A nanobody against a bacterial metallophosphoesterase family protein

A loop proline, ringed by binder side chains, marks the site on this target, a metallophosphoesterase family protein from Gammaproteobacteria. The binder is a nanobody, numbered sequentially along its chain rather than by an antibody scheme. Every structure and binding outcome here is computed, not measured.

Target sequence: MAHSNSNSNNKQLNTIAAISDIHSNVFALEAVLTDIKQRDIDQIVNLGDILYGPIAPKDTYALLMAQQNDIITIRGNQDRQIYEATTAEIGNSATMAFIIEDLPKAAVKWLQNLPFDCHLSEDVYLCHGSPTDDMVYL

Starting nanobody: QVQLQESGGGLVQPGGSLRLSCAASGSNVRFLAAGWYRQAPGKQRELVAAIDVDGETLYADSVKGRFTISRDNAKNTVYLQMNSLKPEDTAVYYCTAFGEDDRADYWGQGTQVTVSS

Modelled complex:
Amino acid sequence: MAHSNSNSNNKQLNTIAAISDIHSNVFALEAVLTDIKQRDIDQIVNLGDILYGPIAPKDTYALLMAQQNDIITIRGNQDRQIYEATTAEIGNSATMAFIIEDLPKAAVKWLQNLPFDCHLSEDVYLCHGSPTDDMVYL
Amino acid sequence: QVQLQESGGGLVQPGGSLRLSCAASGSNVRFLAAGWYRQAPGKQRELVAAIDVDGETLYADSVKGRFTISRDNAKNTVYLQMNSLKPEDTAVYYCTAFGEDDRADYWGQGTQVTVSS
């Protein structure tokens, strides 16, 4: 059987692992990805709110890029807040000021290019906050 | 309204040691993760060390082998033991944390560390 391609809709997905709300916590991301490797999962999906947080935005981004071909990612509202940050938001939040400074420009562009939603198959639709059929939450 | 309070900064000679402490005040919030950042004049803030709820750690390459991050969950306190200090370690050190239940970001106001002869 052919393995699934990360960029294509696969009509035959039996098991999906969903992660979300990483909030720059690289430790949580590592733990979840390790747990997923112990399971028989057809597709990993990342439902957003990825890099906003005070712990390790750059390291979280690097870990995700190392596995980006295996993970389908959509954006959440905090991801949009990063690439749409205003001077006022940067001045009023220690975390936002830090995020804008810490992240490489490629990470901000990556967030900006994330889809708002995704159809994995005829039966599975991904969006931030509302799961579709056949989703598995971790 | 939880605030982080850093302490333990000061002036020390090259090769010396300092221990920084970061404690939450005014709340019993447990932290999923915590860390230390530093910022020298005219430079970007950089991660020094981070630790998660299970004690897993992360260090900047520039401090590996010299600095040790640890936490005392009973006191809700995070520590940074800094040994073999160099002039390049001179910076304001900030504590950060992410709350388990409230999922909120926390930052301290910073403590100055100065390494000079």

That proline is target P54, and the nanobody meets it with CDR3 and framework W107. Binder A33 and Y37 cover the neighboring target I55, while CDR2 gathers around F27 on a target helix. Each variant is made from the baseline, the best design so far, and compared with it. Mutations always refer to the binder.

1. The first variant combines A34V in CDR1 with A50V and E56P in CDR2. A34 grazes target I55, while A50 and E56 rest against target F27. Predicted binding is much lower, and no reliable bound arrangement emerges. Valine may crowd the interface or proline may distort CDR2, but the effects cannot be separated.

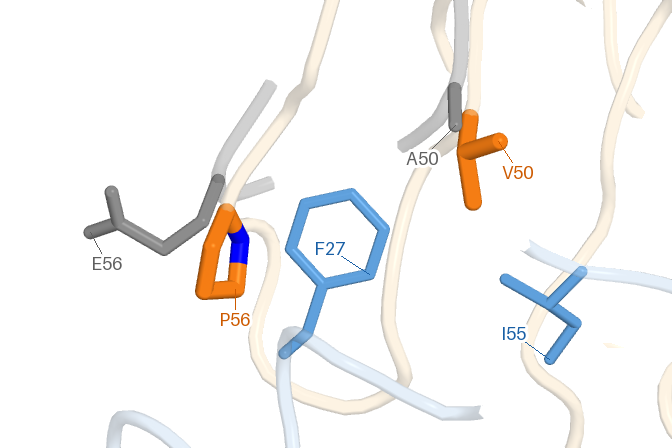
A50V and E56P near target F27 and I55, with old side chains gray, new ones orange and target residues blue. Here and below, any dashes link polar atoms that lie close in one sampled model; the discussion ignores those that don't recur across predictions.

2. A33Y replaces a CDR1 alanine that lies against target I55. Predicted affinity is greatly diminished versus the baseline. The nanobody has no dependable placement, suggesting that a ring cannot fit where the methyl group sat.

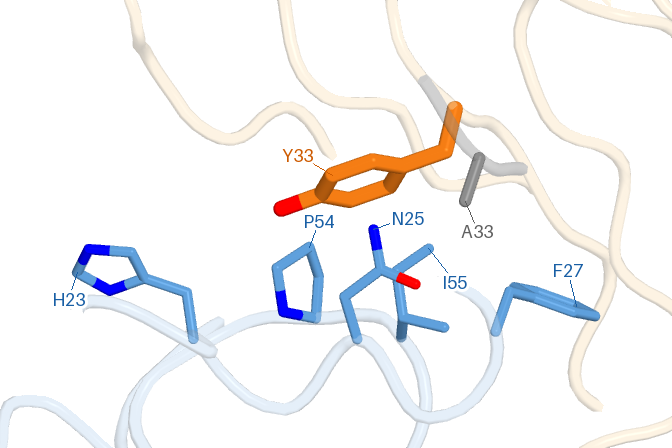
A33Y with target H23, F27, P54 and I55.

3. This variant carries D52K and L58A in CDR2 and Y106L in CDR3. D52 touches target F27, L58 touches target F27 and D59, and Y106 only brushes target P54. The computed outcome is a large loss, with no convincing complex. Disturbing two neighbors of F27 at once is a possible cause.

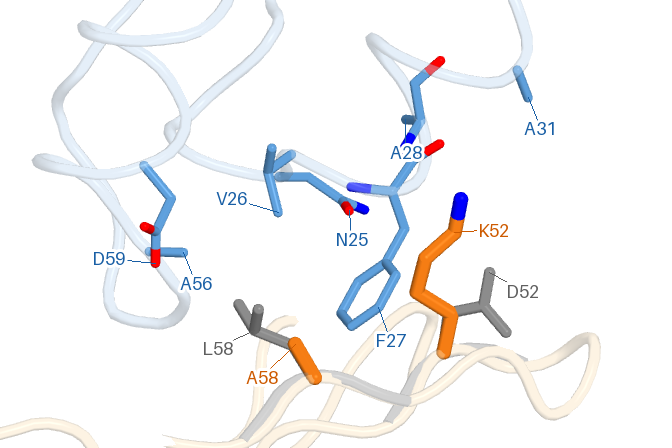
D52K and L58A overlaid on the earlier pose, near target V26, F27 and D59.

4. D52Y changes only the aspartate beside target F27. Modelled binding is much lower, and the docking is uncertain. Aromatic rings often pair well, but this position probably lacks the room.

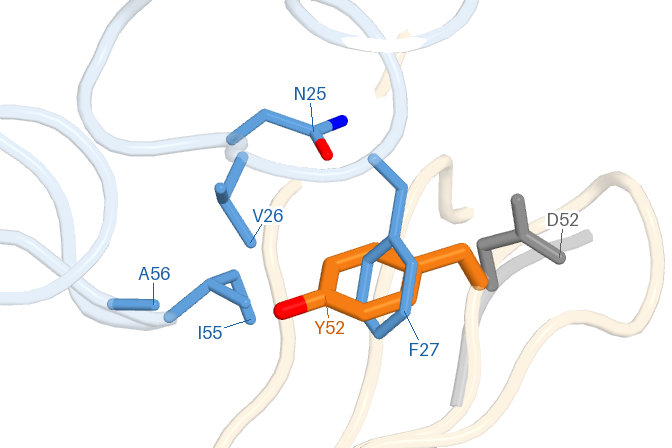
D52Y overlaid on the earlier pose, near target N25, V26 and F27.

5. A50N puts an amide on the CDR2 alanine touching target F27. Expected affinity falls far below the baseline, with no trustworthy pose. Together with the variant containing A50V, this suggests a tight space suited to alanine.

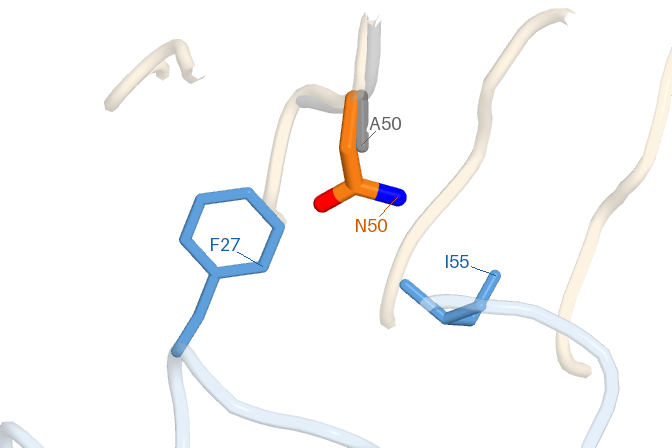
A50N overlaid on the earlier pose, near target F27 and I55.

6. D105S shortens a CDR3 aspartate that contacts target P54 and hydrogen-bonds to target T95. The predicted outcome is a gain, and this variant becomes the baseline. Serine touches both residues without that hydrogen bond. Elsewhere, binder L58 loses contact with target D59, and binder W107 with target A94. Lost contacts do not explain a gain, though a small neutral group may cost less to bury than a carboxylate.

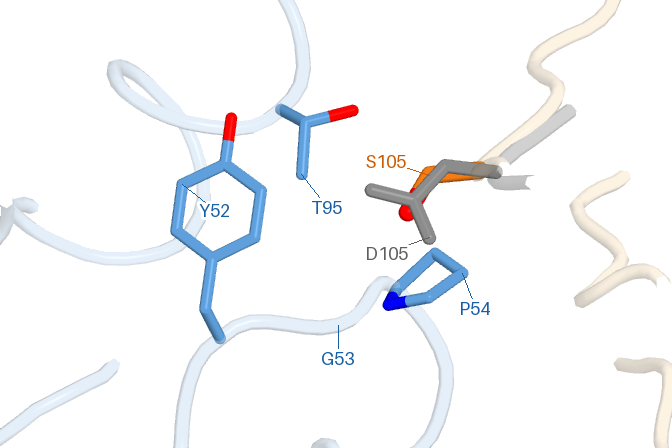
D105S with target Y52, G53, P54 and T95.

7. L32F, E56Q and F98E alter one residue in each CDR. L32 skims target N25, E56 meets target F27, and binder F98 lies across target H23, P54 and I55. Predicted binding is lower. F32 and Q56 keep the old contacts, but E98 retains only P54. Binder R103 now touches target H23 and hydrogen-bonds to the backbone of target D21. A charge beside the nonpolar P54 and I55 may outweigh those additions, although F98E is not tested alone.

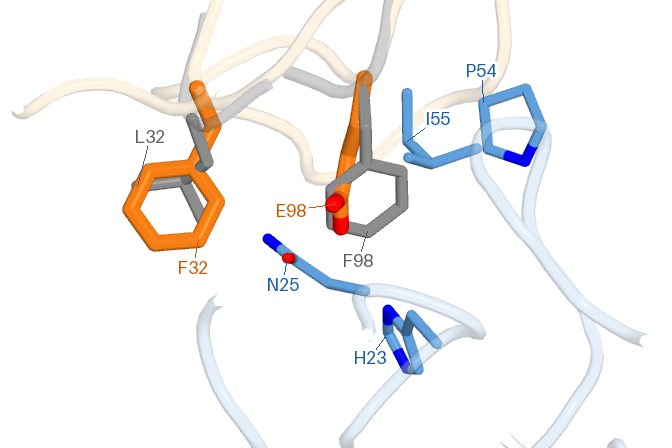
F98E and L32F with target H23, N25, P54 and I55.

8. A33L, D52E and S105I enlarge three interface residues. A33 touches target I55, D52 target F27, and S105 target P54 and T95. Computed affinity is sharply diminished versus the baseline, and no clear binding mode remains. Crowding at any of the three could be responsible.

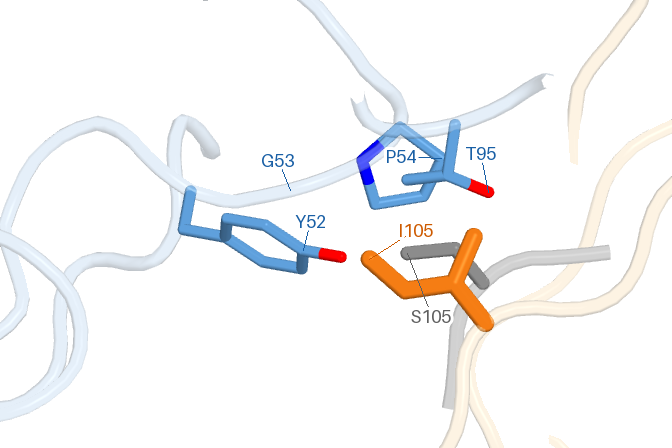
S105I with target Y52, G53, P54 and T95.

9. D52W puts an indole in place of the aspartate against target F27. Compared with the baseline, the modelled result is a large loss. The complex cannot be placed reliably, as in every variant that lengthens this side chain, which points to limited space.

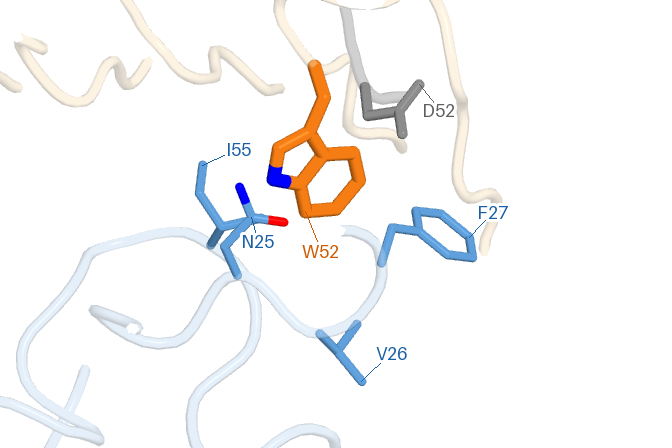
D52W with target N25, V26, F27 and I55.

10. S105T adds a methyl group to the serine touching target P54 and T95. Expected binding is much lower, with no credible pose. The larger aspartate is accommodated here, so shape is a likelier cause than size: threonine, like isoleucine, branches right next to the backbone.

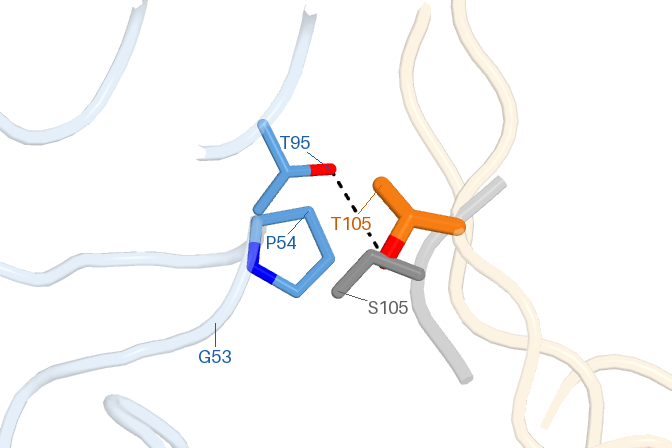
S105T with target G53, P54 and T95.

11. E56R in CDR2 accompanies F98Q and R103Y in CDR3. E56 contacts target F27, binder F98 covers target H23, P54 and I55, and R103 just reaches target D21 and H23. Predicted affinity improves, and all three mutations join the baseline. R56 stays on F27, and Y103 settles against D21 and H23. Q98 keeps P54 and I55 and hydrogen-bonds to the H23 backbone. Unlike glutamate, glutamine is neutral and can donate a hydrogen bond, which may suit this spot, but the credit belongs to the set.

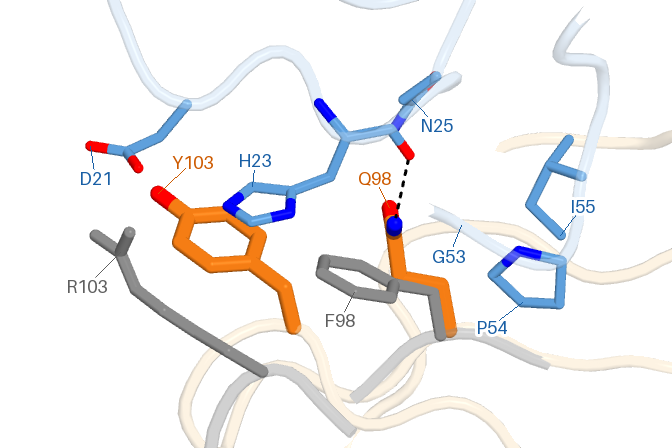
F98Q and R103Y with target D21, H23, P54 and I55.

12. L58K puts a positive charge in place of the CDR2 leucine on target F27. The computed outcome is a wash, so the baseline keeps leucine. Lysine touches target V26 and F27 and forms a salt bridge with target E30. That bridge may only repay the cost of displacing water and restraining a flexible side chain.

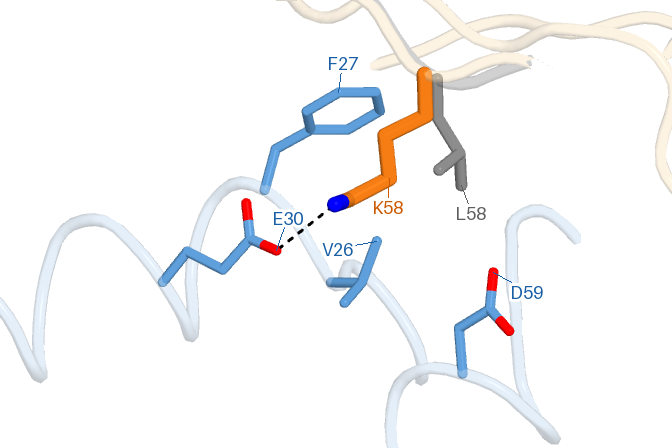
L58K with target V26, F27, E30 and D59.

13. This variant combines A34M, D52A and E100Y. A34 grazes target I55, D52 meets target F27, and E100 in CDR3 has no consistent target contact. Predicted binding is much lower. The new side chains show the same contact pattern, and binder L58 regains target D59, but binder T96 loses its hydrogen bond to the target P54 backbone. A shift in how CDR3 sits may underlie the loss.

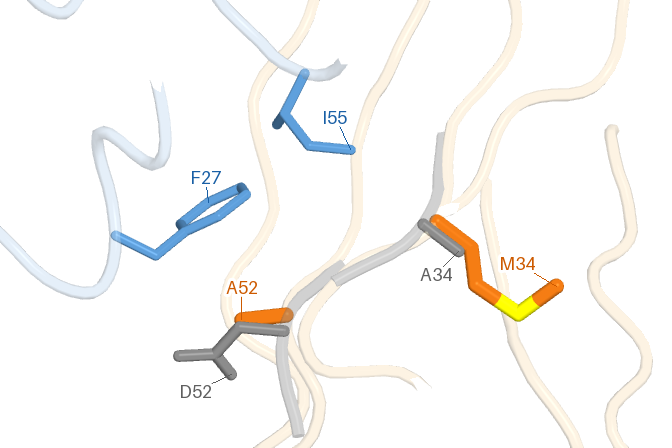
D52A and A34M with target F27 and I55.

14. L58D puts a negative charge in place of the leucine on target F27. Modelled affinity is diminished versus the baseline. Aspartate still touches F27 but lies close to target D59. Repulsion is a likely cause, since leucine and lysine both fare better.

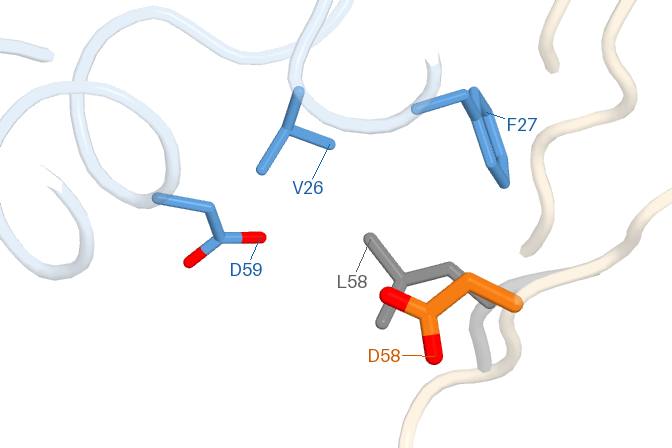
L58D with target V26, F27 and D59.

15. A34M and D52A are combined with L58K. A34 brushes target I55, while D52 and L58 contact target F27. The predicted outcome against the baseline is a loss. M34 and A52 keep the old contacts, K58 touches target V26 and F27, and binder K58 and R56 both form salt bridges with target E30. The bond from binder T96 to target P54 disappears again, which implicates A34M, D52A or the pair.

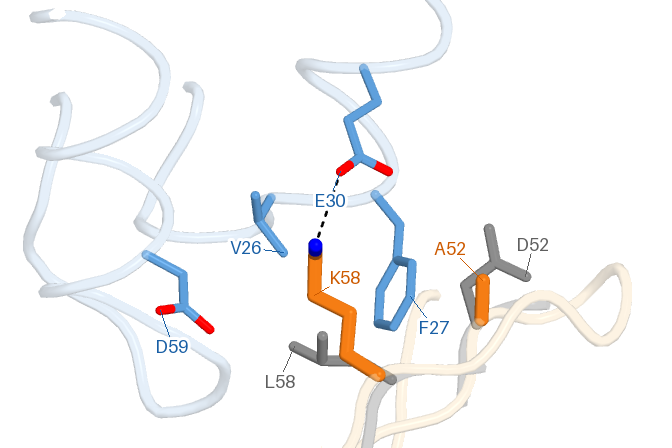
L58K and D52A with target V26, F27, E30 and D59.

The best design is variant 11, which carries E56R, F98Q, R103Y and D105S. It is predicted to bind far better than the starting nanobody, through a confidently modelled interface.

Final nanobody: QVQLQESGGGLVQPGGSLRLSCAASGSNVRFLAAGWYRQAPGKQRELVAAIDVDGRTLYADSVKGRFTISRDNAKNTVYLQMNSLKPEDTAVYYCTAQGEDDYASYWGQGTQVTVSS

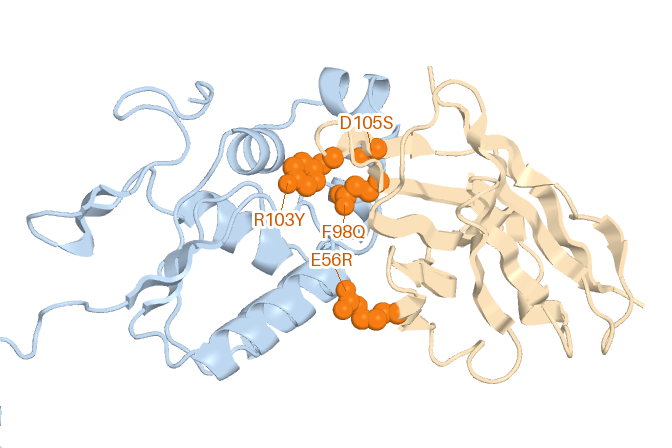
The final complex, with the target pale blue, the binder pale orange and side chains that differ from the start as orange spheres.

The predictions favor a binder that fits closely around target P54 and I55 and hydrogen-bonds to their backbone through binder T96 and Y37. The framework, never varied here, supplies further contacts: binder W107 meets target P54, T95 and F98, and binder Q44 and R45 meet target E101. In CDR3, the favored choices are a small, unbranched serine at 105 and, as a set with R56 in CDR2, a neutral amide at 98 and an aromatic ring at 103.

Beside target I55 and F27, the predictions favor keeping alanine at binder positions 33 and 50 and aspartate at 52, with leucine or lysine at 58. They disfavor added bulk at 33, 50 or 52, branching near the backbone at 105, the pairing of A34M with D52A, and negative charge at 58 and probably at 98.